User: The target is a MerR family transcriptional regulator from Alphaproteobacteria, possibly just one domain of it.

Target sequence: MKINEAATELGISPRILRHYENAGLIMPSRDANGYRSYAPADLRRAGRIRDMIATGFSTREILAMAPCLTDEGAGACTAGLADLEHKLDQMDRLIADLRDRRQATLDRIDSFRRTLSPSSDEREKSGHDLQDPYPVSDRLSGGKR

Starting minibinder: MSEEEIKDLVLYLMESDLSAEEIIKILKYLLKNQDLSPELRKMIENSIKDLEEEIEEEKKKKQ

The predicted pose of the binder on its target:
């Protein structure tokens, strides 16, 4: 399978797929004319690399997990589990920071609405954390197209 | 910049919407202004070659 077909099947650009080789993440064979040839195992490996990049792994972290990128090594990758757990912890910290920023924005919106609104009855119903998934959308849903 | 940060930057650039010409400019800047291992230098040089081929393919399609 040649690079354009392989890239289409993986849902990535040929530019990215070539970069996986340049970075040492895959090693496709070359045909008699010097063109890259991707076997089914190359596509599975490239798909695993694509998914790890989407999760937030660096090139170094992916290379350290090279045994996990093969079909045979996926079950024996203990070091990869620790790296994934670290990524999850980083994501949890980022989510917490974004939630704090979201709450600060909501508090500021509330302050402006109290100066603009003649009614304060709604204030007593929502005294603490917002458990409703869409408390802001009711107030901003004047957004007809 | 550390060597690992440079590798991550190059991956980010390849995933970006930047043109091949824009990426080549940044990669050439890295080659001139960073102390690179022979392996990383070769990776960046190969990336420039691939981007140059991308530009040439686009020129052929417009002709």
């Amino acid at each position: 399978m040649k690079i354009n077909e392989a890239a289409t099947e993986l849902g990535i650009s040929p530019r990215i797929l070539r970069h996986y080789e340049n970075a040492g993440l895959i090693m496709p064979s070359r045909d008699a004319n010097g063109y890259r040839s991707y076997a089914p195992a190359d596509l599975r490996r490239a798909g695993r690399i694509r998914d790890m990049i989407a999760t937030g792994f660096s090139t170094r972290e992916i290379l350290a997990m090279a045994p996990c990128l093969t079909d045979e090594g996926a079950g024996a990758c203990t070091a990869g589990l620790a790296d994934l757990e670290h990524k999850l912890d980083q994501m949890d910290r980022l989510i917490a920071d974004l939630r704090d920023r979201r709450q600060a924005t909501l508090d500021r919106i509330d302050s402006f609405r109290r100066t603009l609104s003649p009614s304060s009855d709604e204030r007593e119903k929502s005294g603490h954390d917002l458990q409703d998934p869409y408390p802001v959308s009711d107030r901003l849903s004047g957004g007809k197209r | 910049m550390s060597e690992e940060e440079i590798k991550d930057l190059v991956l980010y650039l390849m995933e970006s919407d930047l043109s091949a010409e824009e990426i080549i400019k940044i990669l050439k800047y890295l080659l001139k202004n960073q102390d690179l291992s022979p392996e990383l230098r070769k990776m960046i040089e190969n990336s420039i070659k691939d981007l140059e081929e991308e530009i040439e393919e686009e020129k052929k399609k417009k002709q």

Model: Every structure and binding effect discussed here is a computational prediction, not a measurement.

User: What does L51R do in the binder's third helix?

Model: Computed binding goes down sharply. Leu51 lies against the target's Arg15, and with arginine in its place the model cannot settle on a reliable complex. A positive charge beside the target's Arg15 and Arg18 is probably repelled. The starting design remains the parent.

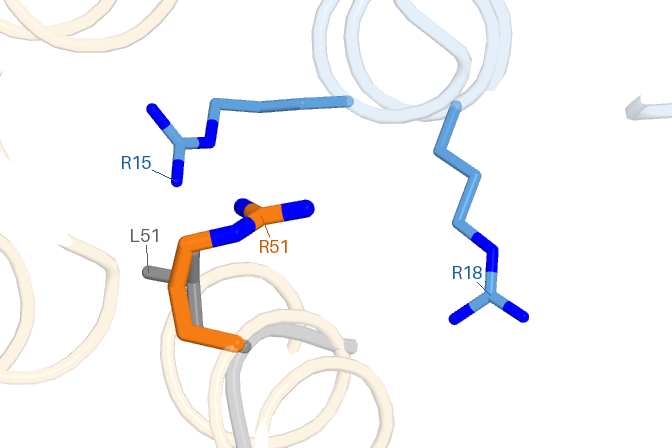
L51R beside the target's Arg15 and Arg18, with the old side chain in gray, the new one in orange and target residues in blue. Each close-up shows one of several predicted models, with close polar atoms joined by dashes; the text goes by what most predictions agree on, which may be fewer bonds.

User: What about E4D, in the first helix?

Model: Predicted binding is improved. Glu4 rests against the target's Arg60, and Asp4 keeps that contact while adding a salt bridge. The shorter side chain seems to place its carboxylate better. The binder's Asp8 also gains a hydrogen bond to the target's Thr59, and its Met43 reaches the target's Ala23. This variant becomes the parent.

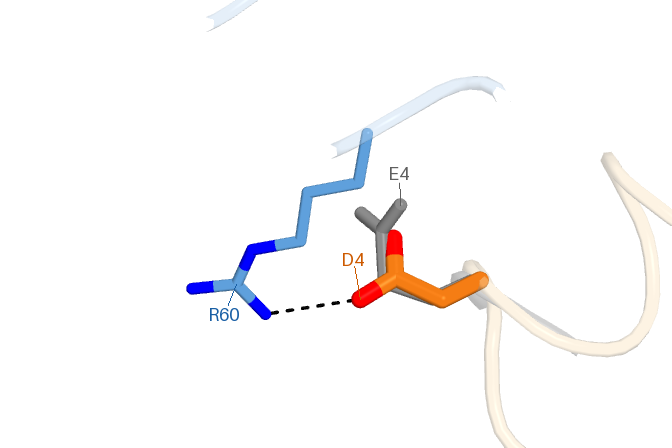
E4D with the target's Arg60.

User: And L18M, in the loop after that helix?

Model: Predicted binding is essentially unchanged. Leucine and methionine both hydrogen-bond to the target's Arg15 through their backbone, which a side-chain swap can leave intact. The parent keeps Leu18.

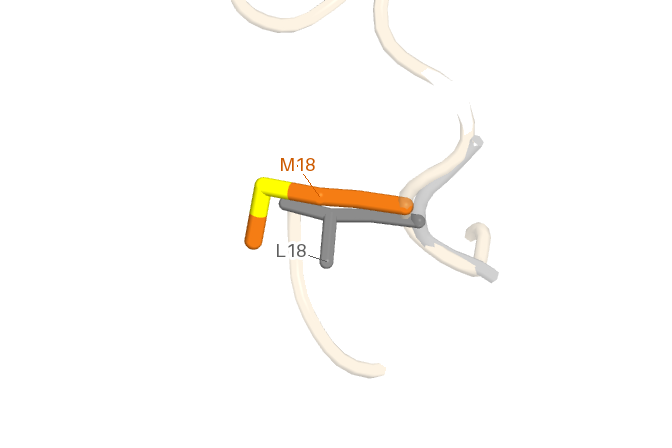
L18M, with no target residue near enough to draw.

User: How does S47D fare in the third helix?

Model: It outperforms the parent in silico. Ser47 hydrogen-bonds to the target's Asn22. Asp47 does too, and it also leans on the target's His19 and hydrogen-bonds to it, plausibly because a carboxylate can accept bonds from both neighbors. The binder's Asn46 now touches Asn22, while its Leu11 loses contact with His19. S47D joins E4D in the parent.

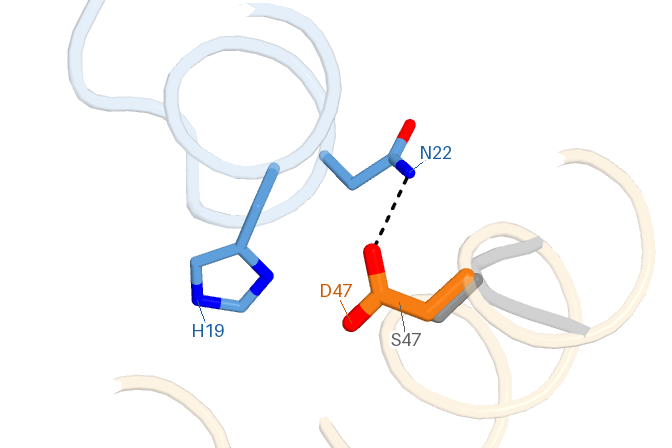
S47D with the target's His19 and Asn22.

User: What does L18M do with Asp47 in place?

Model: Again, computed binding hardly moves. The backbone hydrogen bond to the target's Arg15 persists, and the mutation is not carried forward.

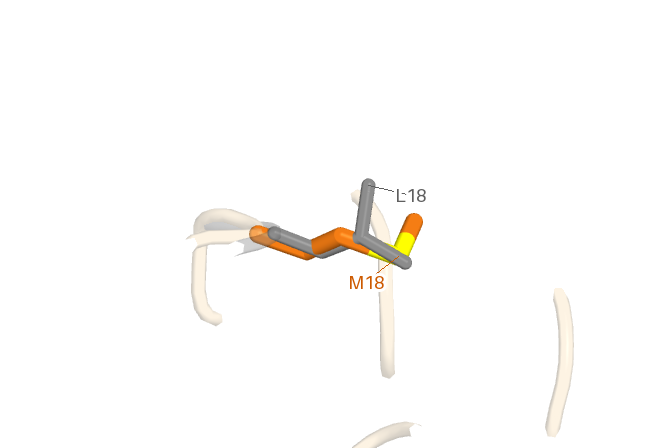
L18M on the updated parent, with no target residue in drawing range.

User: What happens with M14A, in the first helix?

Model: The variant is less likely to bind, by the model. Met14 spans the target's Arg15 and His19, whereas alanine reaches only His19. The binder's Leu11 regains its contact with His19, but that apparently cannot replace a long nonpolar side chain lying along Arg15. Met14 stays.

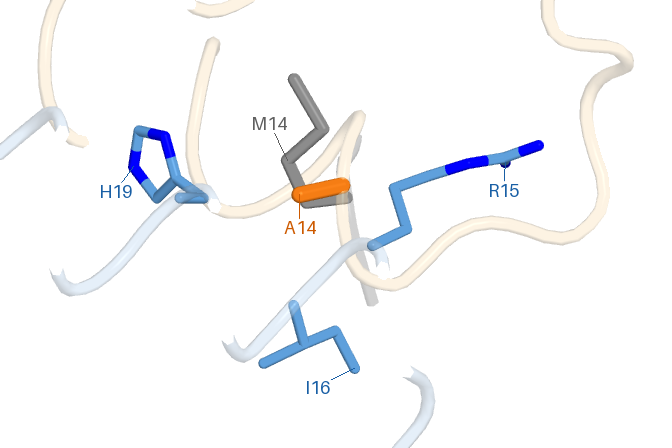
M14A with the target's Arg15, Ile16 and His19.

User: What about L18V in the loop?

Model: It performs about like the parent in silico. The smaller, branched valine makes the same backbone hydrogen bond to the target's Arg15, suggesting that the main chain does the work here. Leucine is retained.

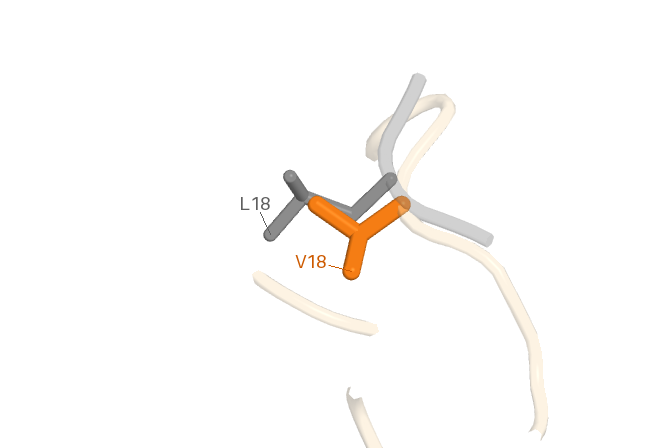
L18V, with no target residue close enough to show.

User: And D8L, in the first helix?

Model: Predicted binding is greatly reduced. Asp8 sits against the target's Ser58 and hydrogen-bonds to Thr59, including its backbone. Leucine holds no lasting contact with the target. It is similar in size but cannot hydrogen-bond through its side chain, so the carboxylate is probably what anchors this spot. The parent keeps Asp8.

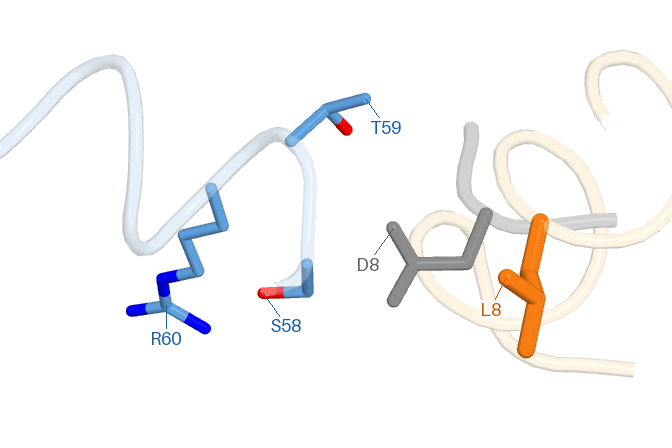
D8L with the target's Ser58, Thr59 and Arg60.

User: What does E54Y do in the third helix?

Model: It is predicted to diminish binding. Glu54 forms a salt bridge with the target's Arg15, while tyrosine only grazes the target's Arg18. The binder's Met14 and Ser16 gain backbone hydrogen bonds to Arg15, and its Leu11 touches the target's His19, but these seem not to make up for the lost charge pair. Glu54 stays.

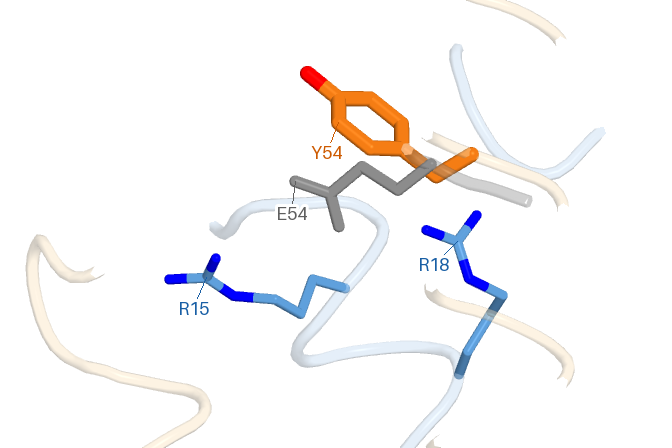
E54Y with the target's Arg15 and Arg18.

User: How about I23A, in the second helix?

Model: By the model, this variant is about as likely to bind as the parent. The binder's Ile23 touches the target's Arg15, and alanine loses that contact, so it appears to contribute little. The parent is unchanged.

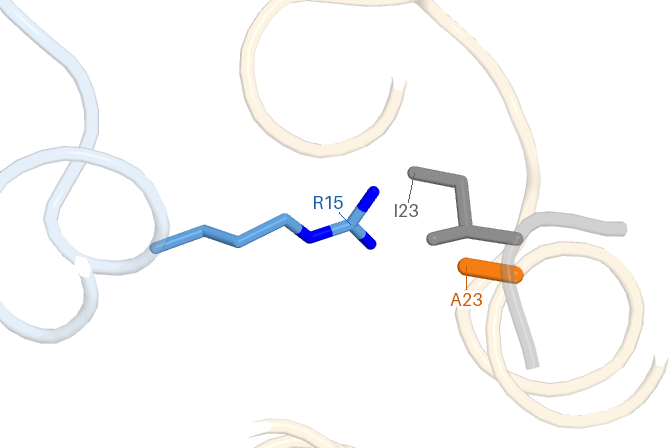
I23A with the target's Arg15.

User: What comes of D50E, in the third helix?

Model: Computed binding goes down. Asp50 lies against the target's Arg18, hydrogen-bonds to Asn22 and forms a salt bridge with Arg36. Glutamate keeps the Arg18 and Arg36 contacts and even adds a salt bridge to Arg18, but it loses Asn22. That hydrogen bond, or the fit of the shorter side chain, may matter more than another charge pair. Asp50 is retained.

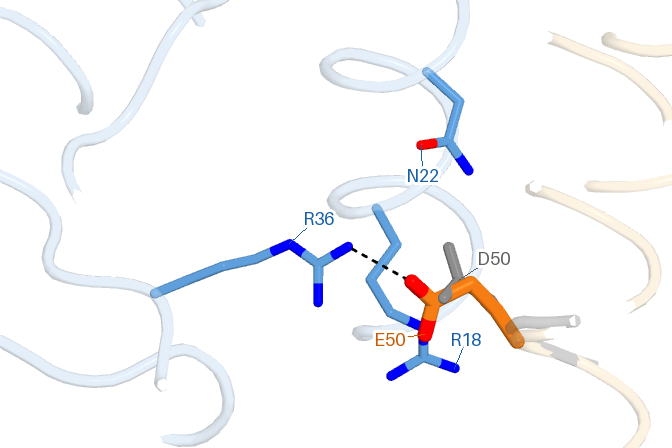
D50E with the target's Arg18, Asn22 and Arg36.

User: And V10M, in the first helix?

Model: Predicted binding stays about level. Methionine rests on the target's His19 as valine does, although the binder's Met43 loses its own contact with that ring. The extra length brings no evident benefit, and Val10 stays.

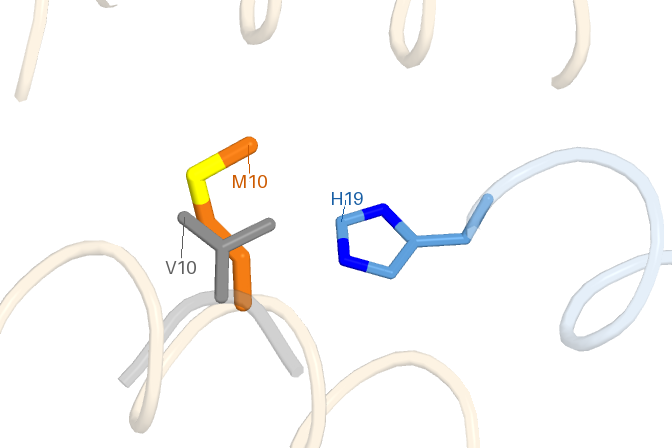
V10M with the target's His19.

User: What about V10I?

Model: The model sees no real difference in binding. Isoleucine, branched and nonpolar like valine, preserves the contact with the target's His19. It is not adopted.

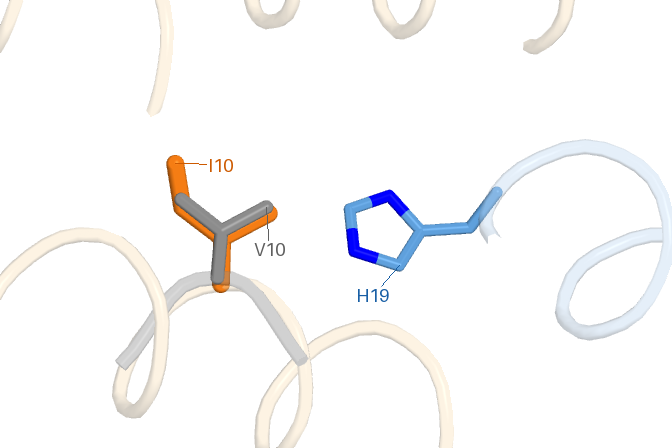
V10I beside the target's His19.

User: What does K7Y do in the first helix?

Model: It is predicted to boost binding. Lys7 touches the target's Thr59, while tyrosine lies against both Thr59 and Arg60. The binder's Glu3 also gains a salt bridge to Arg60. The ring offers a broader surface, and removing a positive charge near the arginine may help too. K7Y is carried forward with E4D and S47D.

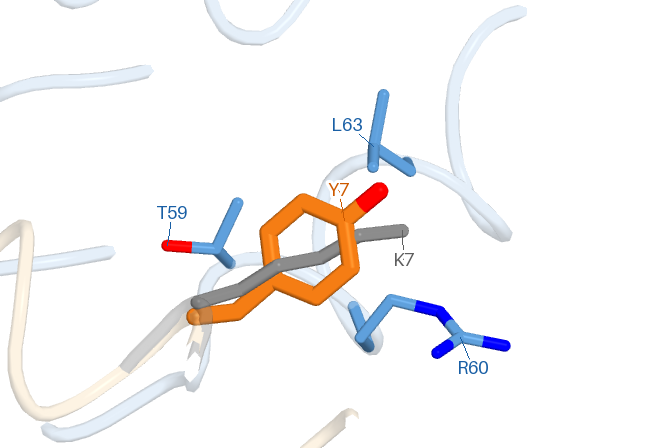
K7Y with the target's Thr59, Arg60 and Leu63.

User: How does Y12F fare, in the same helix?

Model: Computed binding is much the same. Neither tyrosine nor phenylalanine makes a persistent contact with the target, so removing the hydroxyl seems to cost nothing. Tyr12 stays.

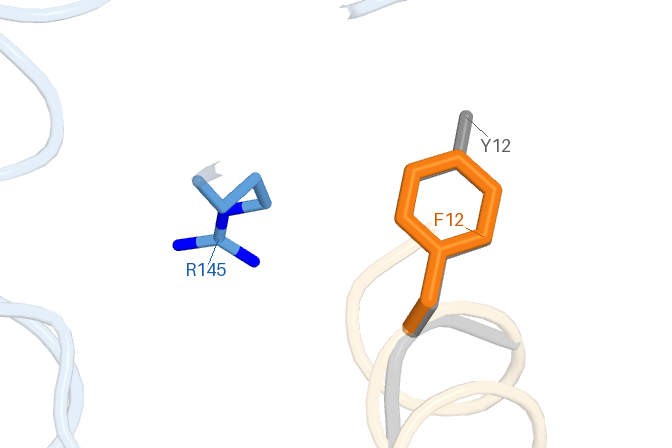
Y12F with the target's Arg145.

User: What happens with V10Q?

Model: This variant underperforms the parent in silico. Glutamine still touches the target's His19, but contacts loosen elsewhere on the binder's first helix: Asp4 no longer rests on the target's Arg60, Tyr7 leaves the target's Thr59, and Asp8 loses its hydrogen bond to the Thr59 backbone. Since methionine and isoleucine are tolerated, a polar amide here may disturb how the helix sits. The parent keeps Val10.

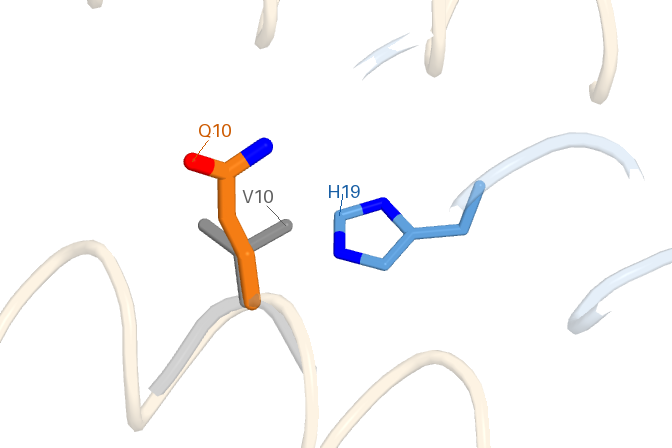
V10Q with the target's His19.

User: And Y12K?

Model: Predicted binding is effectively unchanged. Lysine, like tyrosine, has no stable partner on the target, which may explain why even a new charge is tolerated. The mutation is not kept.

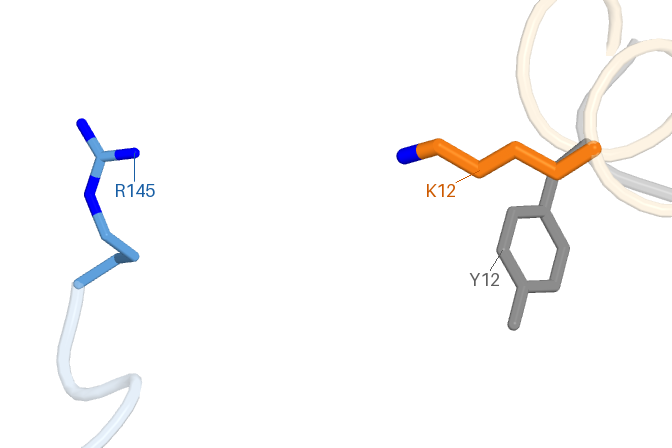
Y12K with the target's Arg145.

User: Which design comes out best overall?

Model: The one combining E4D, K7Y and S47D. It far outperforms the starting design in silico, and its interface is predicted with confidence.

Final sequence: MSEDEIYDLVLYLMESDLSAEEIIKILKYLLKNQDLSPELRKMIENDIKDLEEEIEEEKKKKQ

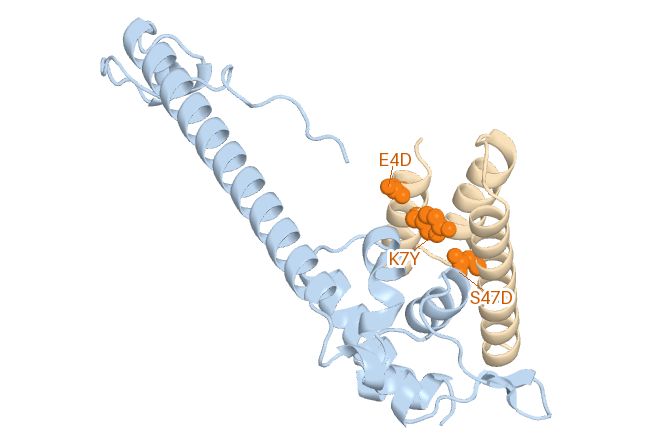
The whole final complex, with the target in pale blue, the binder in pale orange and side chains that differ from the start as orange spheres.

User: What does this target want from a binder?

Model: The predictions favor well-placed acidic side chains facing its arginines and polar groups, supported by nonpolar contacts, mostly from the binder's first and third helices.

Around the target's Ser58, Thr59 and Arg60, they favor aspartate at binder position 8 for hydrogen bonding, aspartate over glutamate at 4 for a salt bridge, and tyrosine over lysine at 7.

On the target helix bearing Arg15, Arg18, His19 and Asn22, they favor aspartate at binder positions 47 and 50, the latter also reaching the target's Arg36, and glutamate at 54. Methionine at 14 and leucine at 51 cover Arg15, while position 10 suits a nonpolar residue against His19. Binder positions 12, 18 and 23 tolerate the substitutions tried.

The changes to avoid, by the model, are above all arginine at 51 and leucine in place of Asp8, followed by shortening Met14 to alanine, lengthening Asp50 to glutamate, trading Glu54 for tyrosine and putting glutamine at 10.